Binding an exposed strand and its flanking loops with a minibinder

This site poses a mixed chemical problem: a binder has to cover nonpolar side chains on a strand and a helix while also satisfying the backbone groups and charges of the neighbouring loops. The target was the dinitrogenase iron-molybdenum cofactor biosynthesis domain-containing protein of Methanobrevibacter arboriphilus, and the binder was a helical protein of 94 residues.

Target sequence: MSYRIAVTSDDGEYVNQHFGQATHFLLFEVEDDGNYEYLGSVKNNPTCNSDEKNKSEQAIALIDDVSILITQNLGKKPLEICIEKGIKPIISYKAIDDALDQAISDYNQ

Starting binder: DGEPYSEEPRRAYLEILSKADEEDIRNFVEMLFRRHGLEEEAEELLENFSFEDLKDVYTELYLEVTRRFDDFDEEGERRLVREFLERMRRRKAQ

The predicted pose of the binder on its target:
Amino acid sequence: MSYRIAVTSDDGEYVNQHFGQATHFLLFEVEDDGNYEYLGSVKNNPTCNSDEKNKSEQAIALIDDVSILITQNLGKKPLEICIEKGIKPIISYKAIDDALDQAISDYNQ
Amino acid sequence: DGEPYSEEPRRAYLEILSKADEEDIRNFVEMLFRRHGLEEEAEELLENFSFEDLKDVYTELYLEVTRRFDDFDEEGERRLVREFLERMRRRKAQ
Repeated sequence: MSYRIAVTSDDGEYVNQHFGQATHFLLFEVEDDGNYEYLGSVKNNPTCNSDEKNKSEQAIALIDDVSILITQNLGKKPLEICIEKGIKPIISYKAIDDALDQAISDYNQ
Repeated sequence: DGEPYSEEPRRAYLEILSKADEEDIRNFVEMLFRRHGLEEEAEELLENFSFEDLKDVYTELYLEVTRRFDDFDEEGERRLVREFLERMRRRKAQ
């Protein structure tokens, strides 16, 4: 059964965005064999709603079908939302390929 | 015990941050310090401290900075970088 990973990045090379200021979620589909495919990006507008509760909920709603979220930093409220929704949060500064490889390896354990 | 485990953010963060490796820590120092104009300081830290020392302070500060903000943003990043540098310098002085 495949699953999805969201990565906060605007350069397509590094995990280079904080969750709270993320403008892009890059989406990846991971197959049972651990190979992955880039699906495209979802654009987020972090200034659309200044209420912190709604901002985190709205951003996570864009990616609520993922199993894993990889980001540079994740504050307390979005962390709590990820836990509630069963989304595994990963804090990373790696190149995206390296972050995906580690996340997939850890997920399969 | 009187606390639900799923609602203890410190333990969740410790588990998440325990996964940081040398690439994470190097890129944290280089990328974030560069964003705040502190490239020479980044080079000094990477030259003079072990990965384990850098990771210890990185982990400690994420717990302290993250708890101050509901979403970690650019202001939180700036505070993290300044405090990280100060803490590393104090460690060397001791």

All structures and binding outcomes here were computed, and none was measured. In the starting model, the binder's first helix lay against target residues L74 to L79 and the strand from P89 to I91. Its second helix covered target S92 to A95, its fourth reached target N73 and Y93, and the following loop met target H18. Each mutant was made from the best design so far, the parent, and compared with it.

The first mutant changed I to L at position 16, T to V at 66 and F to K at 72. I16 had rested on the target strand and F72 on target H18 and N73, while T66 made only glancing contact. In silico, affinity declined relative to the parent. L16 lost target I90 and K72 found no steady partner, so reduced packing at either site could have been responsible.

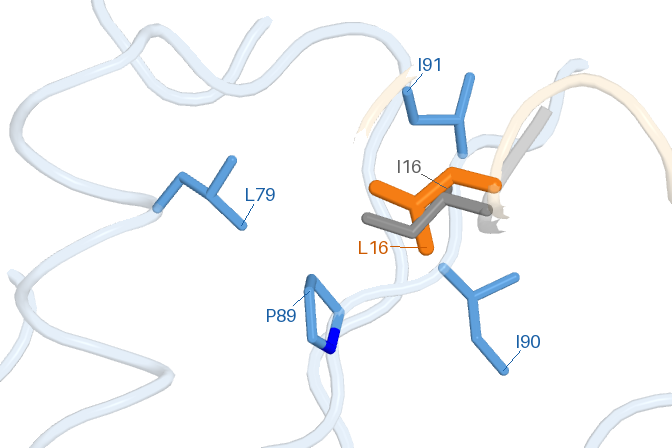
I to L at position 16 beside target P89, I90 and I91, with the old side chain gray, the new one orange and target residues blue. In every panel, a dashed line is a polar contact in that particular model; a bond that most other predictions lack is treated as absent in the text.

Next came E to L at position 23, R to Q at 35, Y to M at 58 and E to Q at the peripheral 74. E23 had touched target K94, A95 and D98, R35 had hydrogen-bonded to target Q72, and Y58 had leaned on target Y93. With these in place, the modelled binder appeared to underperform the parent badly. No reliable pose emerged to explain why.

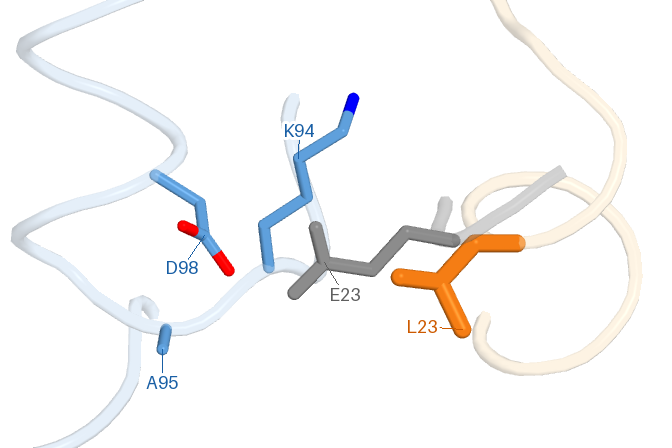
E to L at position 23, with target K94, A95 and D98.

Another mutant changed K to Y at position 19, D to Y at 21 and D to I at 24. K19 had only grazed the target, but both aspartates formed salt bridges with target K94, and D24 also hydrogen-bonded to target S92 and the Y93 backbone. The prediction was that the binder's hold would loosen greatly. The pose was uncertain, though removing the acidic partners of that lysine was a plausible cause.

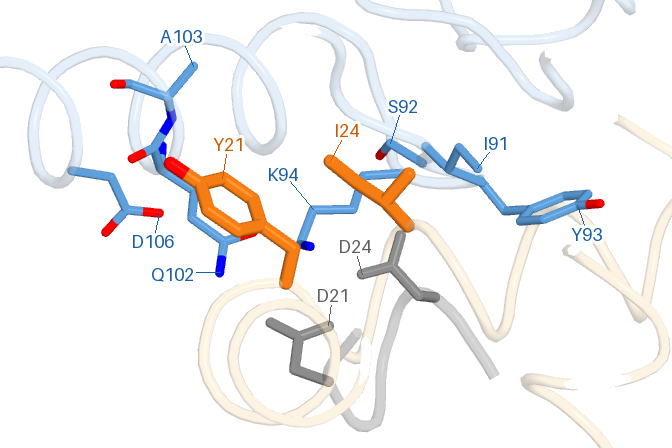
D to I at position 24 and D to Y at 21, laid onto the parent's pose near target S92, Y93 and K94.

E to R at position 23, beside target D98, came with L to M at 32, against target Y93, and E to M at 74, near target Q21. Computationally, this seemed to hurt binding. R23 turned a like-charge pairing with target D98 into a salt bridge and M32 kept its contact, so the changed residues did not explain the decline. Elsewhere, binder Y13 lost its packing against target I91.

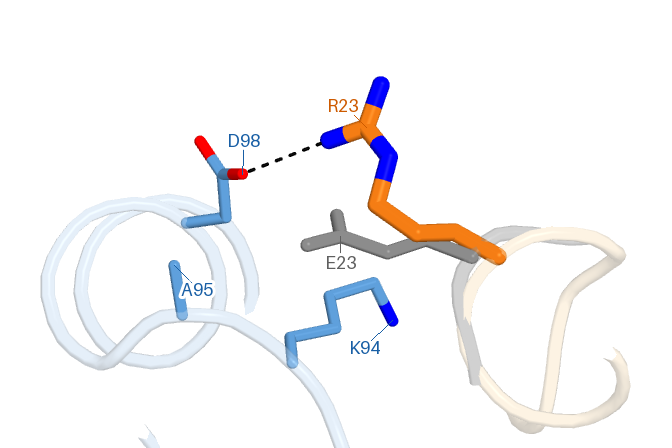
E to R at position 23, with target K94, A95 and D98.

The next mutant changed P to E at position 9, A to L at 12, Y to F at 62 and V to Q at 65. P9 had sat against target K76, A12 had scarcely reached target L79 and I83, Y62 had hydrogen-bonded to target N73 and Y93, and V65 had no steady contact. Set against the parent, its predicted binding was superior, and it became the new parent. E9 formed a salt bridge with target K76, L12 covered target L79, I83 and P89, and binder Y5 settled onto target K76 and L79. F62 kept its packing without the hydroxyl, while binder Y13 gave up its bonds to the target backbone. The gains along the first helix probably outweighed these losses, though no change was isolated.

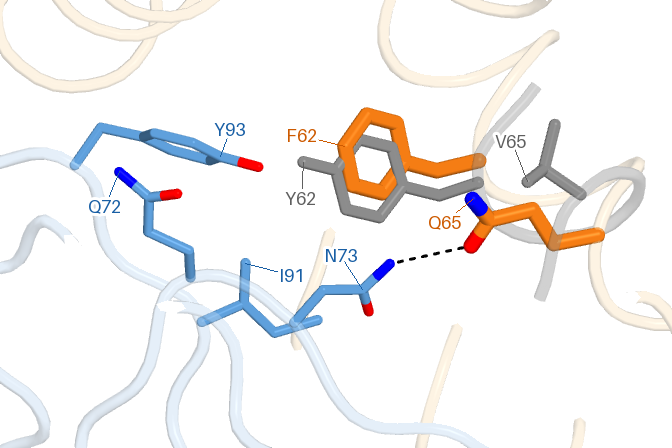
Y to F at position 62 and V to Q at 65, with target N73 and Y93.

On this parent came E to A at position 3, D to Y at 24, M to L at 31 and L to T at 32. E3 and M31 had been marginal, whereas D24 and L32 engaged the target around Y93. This form was predicted to grip far less tightly. The pose shifted, and although Y24 and T32 made new hydrogen bonds, the salt bridge from position 24 to target K94 vanished. The aspartate may have helped hold the second helix in register.

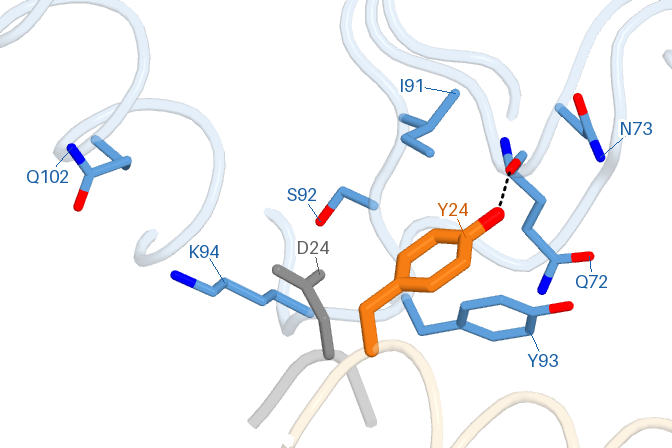
D to Y at position 24, with target Q72 and I91 to K94.

Y to F at position 13 was combined with E to D at 23, N to H at 27 and F to I at 28. Y13 had hydrogen-bonded to target N73, E23 to the target A95 backbone and N27 to that of Y93, the residue F28 rested on. Computed affinity fell steeply. Without a dependable pose, lost hydrogen bonding remained only a suspicion.

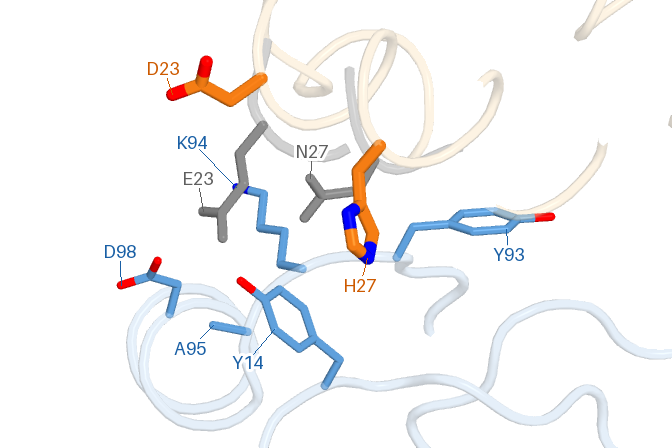
N to H at position 27 and E to D at 23, with target Y93 to A95.

Then came E to L at position 8, D to W at 24, L to M at 32 and R to N at 35. The old residues had, respectively, brushed target I83, bound S92 to K94, touched Y93 and bonded to Q72. In the model, the binder appeared to fall far short of the parent. W24 lay against target I91 and Y93 without the aspartate's polar bonds, N35 let go, and M32 moved to target H18. Added nonpolar contact apparently could not repay those losses.

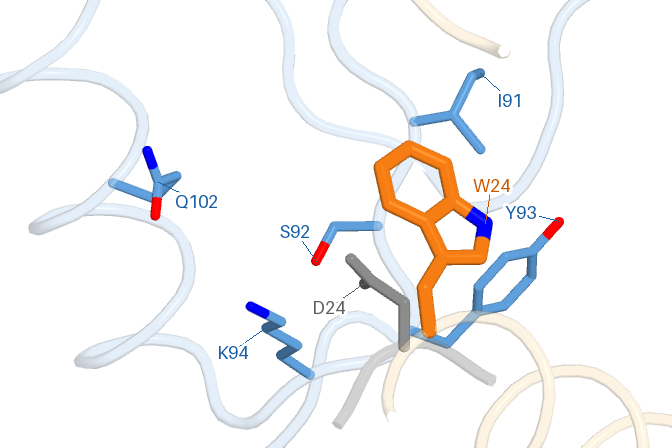
D to W at position 24, with target I91 to K94.

M to N at the marginal position 31 accompanied L to I at 32, against target Y93, and F to L at 72, which had packed against target H18 and bonded to it through the backbone. With these present, the hold was expected to loosen. I32 and L72 kept their packing, but the bond to target H18 went, as did that from binder R35 to target Q72, which may account for the decline.

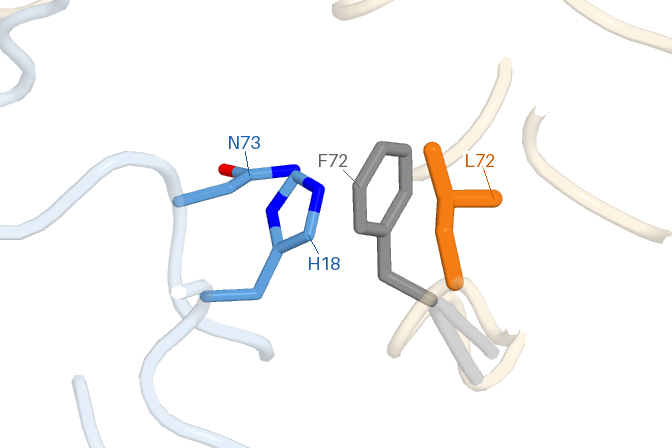
F to L at position 72, with target H18 and N73.

The following mutant changed E to Q at position 3, I to K at 16 and F to I at 28. E3 had skimmed target K76, I16 had covered the target strand, and F28 had met target Y93. By prediction, this seemed to hurt binding severely. No trustworthy pose resulted. Burying a charge against the nonpolar strand was a likely cost, although I28 could also have contributed.

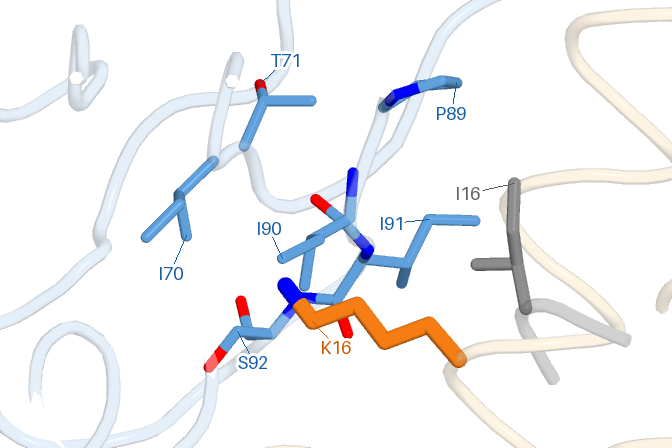
I to K at position 16, laid onto the parent's pose near target P89 to S92.

E to I at position 9, K to Q at 19 and D to E at 24 altered residues salt-bridged to target K76, D106 and K94, respectively, while F to Y at 62 restored the hydroxyl near target N73. Against the parent, modelled binding was far inferior. Those salt bridges all disappeared, even though E24 kept its charge and its hydrogen bonds. Side-chain length seemed to matter at 24, but the other losses clouded that inference.

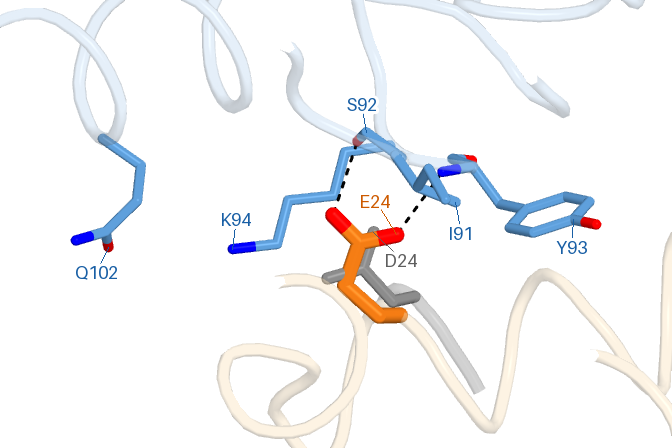
D to E at position 24, with target S92, Y93 and K94.

Next were E to M at position 9, L to F at 12 and F to A at 28. E9 had paired with target K76, L12 had covered target L79, I83 and P89, and F28 had touched target Y93. This form gripped less tightly in the prediction. M9 could form no salt bridge and F12 missed target P89, suggesting a poorer fit for the first helix. A28 still reached target Y93.

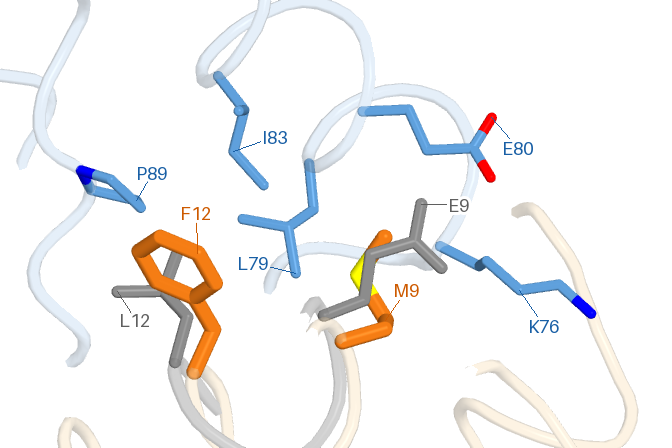
E to M at position 9 and L to F at 12, with target K76, L79 and I83.

E to L at position 8 and Q to R at 65, both sites with little or no contact, came with E to D at 23, which had engaged target K94, A95 and D98. In silico, affinity was on par with the parent, which was retained. D23 only grazed target K94, and L8 and R65 made no steady contact, so the contacts of E23 looked dispensable.

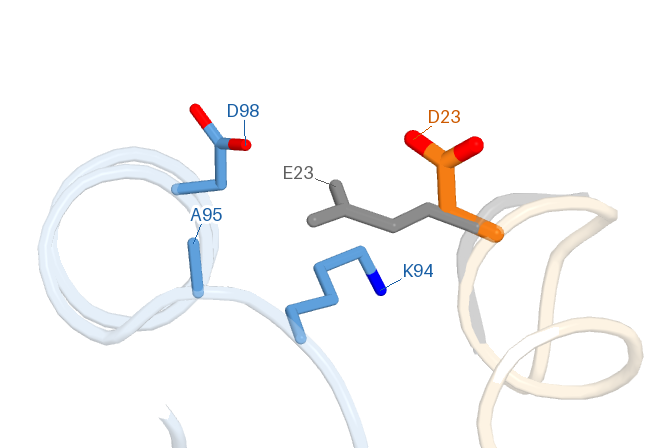
E to D at position 23, with target K94, A95 and D98.

D to A at position 1 and E to G at 3, both on the fringe, joined E to H at 9 and D to E at 24, the partners of target K76 and K94. The modelled binder appeared to trail the parent by a wide margin. Neither salt bridge survived, and binder Y5 left the target. Glutamate again looked a poor substitute at 24, but again position 9 had changed too.

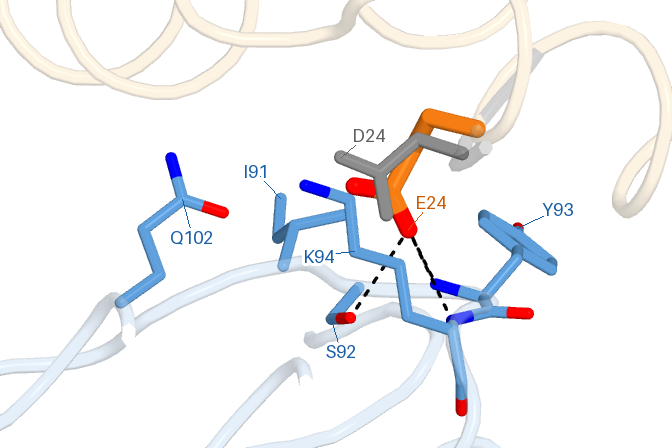
D to E at position 24, beside target I91 to K94.

Another mutant carried E to L at position 23, D to F at 24, R to E at 35 and F to T at 72. The acids had bound around target K94, R35 at target Q72 and F72 at target H18. Given these changes, the hold was predicted to loosen sharply. The binder could not be placed with confidence, perhaps because several separate attachments were disturbed at once.

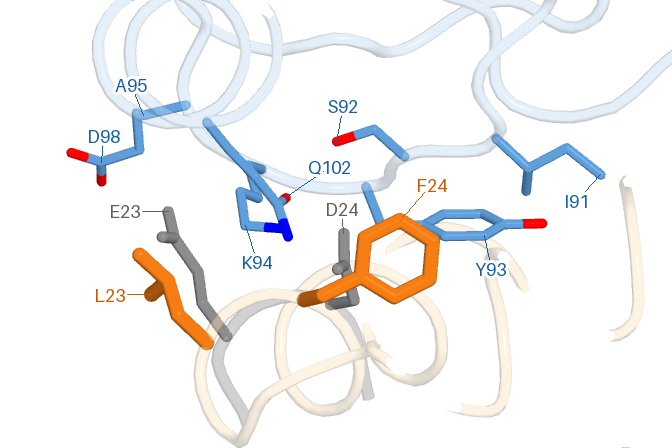
D to F at position 24 and E to L at 23, laid onto the parent's pose near target S92 to A95.

E to R at position 9, L to K at 12 and I to V at 16 altered the helical face running from target K76 across I83 to the strand. In the calculation, this seemed to hurt binding greatly. R9 lost the salt bridge, K12 had no steady contact, and V16 kept only target I91. Positive charges probably suited neither the target lysine nor the nonpolar patch beside it.

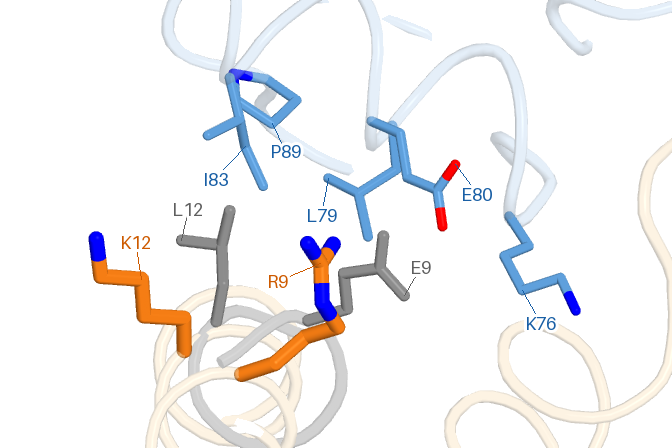
E to R at position 9 and L to K at 12, with target K76, L79, E80 and I83.

E to K at position 3, near target K76, came with Y to F at 13, D to R at 24 and N to W at 27, whose old side chains had between them bonded to target N73, S92 and Y93. Compared with the parent, predicted binding was much inferior. There was no reliable pose, but lost hydrogen bonds and an arginine facing target K94 were reasonable suspects.

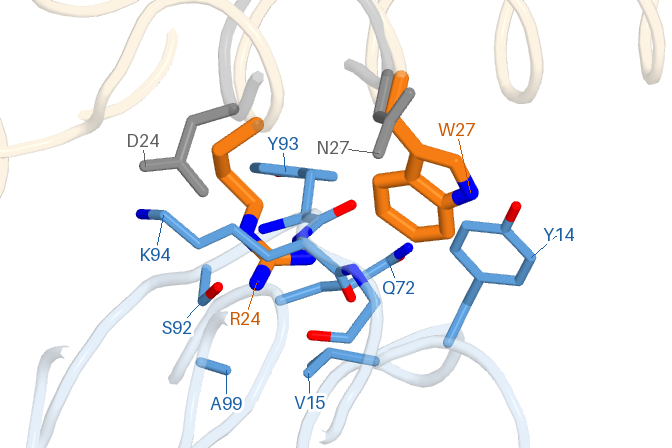
D to R at position 24 and N to W at 27, laid onto the parent's pose near target S92 to A95.

Y to L at position 5 was combined with D to G at both 70 and 71. Y5 had lain against target K76 and L79 and bonded to the K76 backbone, while neither aspartate had a steady contact in the parent. This form was predicted to grip more tightly, and it became the parent. L5 stayed against target K76, the backbone of binder P4 bonded to that lysine, and binder L17 reached target I91. The glycines hardly met the target, so the gain may have come from a reseated N terminus, a more pliable loop, or both.

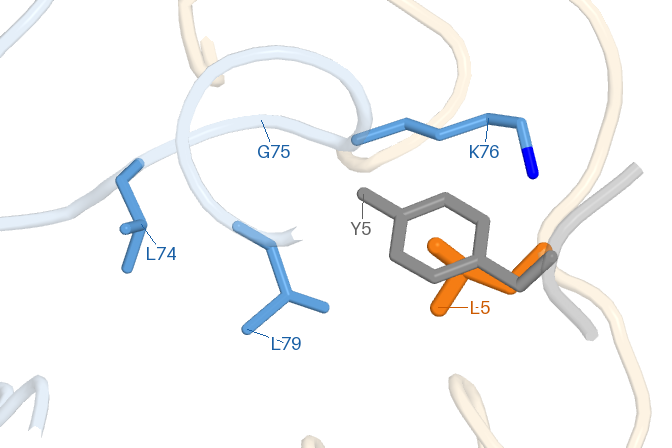
Y to L at position 5, with target K76 and L79.

That parent received E to D at position 3, M to N at 31 and F to L at 72. E3 had rested on target K76, M31 had been marginal, and F72 had contacted target H18 and N73. Computed affinity declined. D3 scarcely reached the lysine, L72 packed without the backbone bond to target H18, and binder R35 lost target Q72, although binder E77 gained a bond to H18. The same bonds had gone in the earlier mutant with N31 and L72, implicating that pair without separating them.

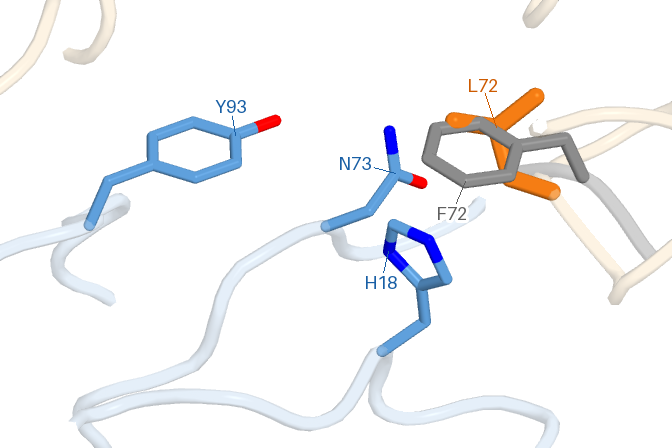
F to L at position 72, with target H18, N73 and Y93.

The best design overall therefore carried L5, E9, L12, F62, Q65, G70 and G71. It was predicted to bind better than the start, with a confidently modelled interface.

Final binder: DGEPLSEEERRLYLEILSKADEEDIRNFVEMLFRRHGLEEEAEELLENFSFEDLKDVYTELFLEQTRRFGGFDEEGERRLVREFLERMRRRKAQ

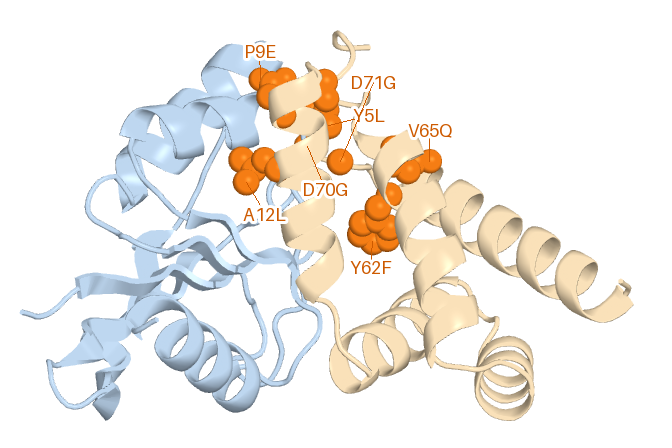
The final complex, with the target pale blue, the binder pale orange and side chains that differ from the start as orange spheres.

Since changes always came in groups, the lessons for single positions are inferences. The predictions favor an aliphatic face on the first helix, with binder L12, I16 and L17 covering target I83 and P89 to I91, and an acid at position 9 joining the N-terminal loop around target K76. They favor aspartates at 21 and 24 facing target K94, especially 24, where every replacement belonged to a mutant that fared far worse. Around target Y93 they favor binder N27 for the backbone bond and nonpolar or aromatic side chains at 28, 32, 58 and 62. Binder Y13 and R35 supply hydrogen bonds to target N73 and Q72, and binder F72 covers target H18. Position 23 appears to tolerate a shorter acid, and 70 and 71 accept glycine. The predictions argue against positive charge at 9, 12 or 16, against a longer or nonpolar side chain at 24, and against trading well-placed polar bonds for bulk.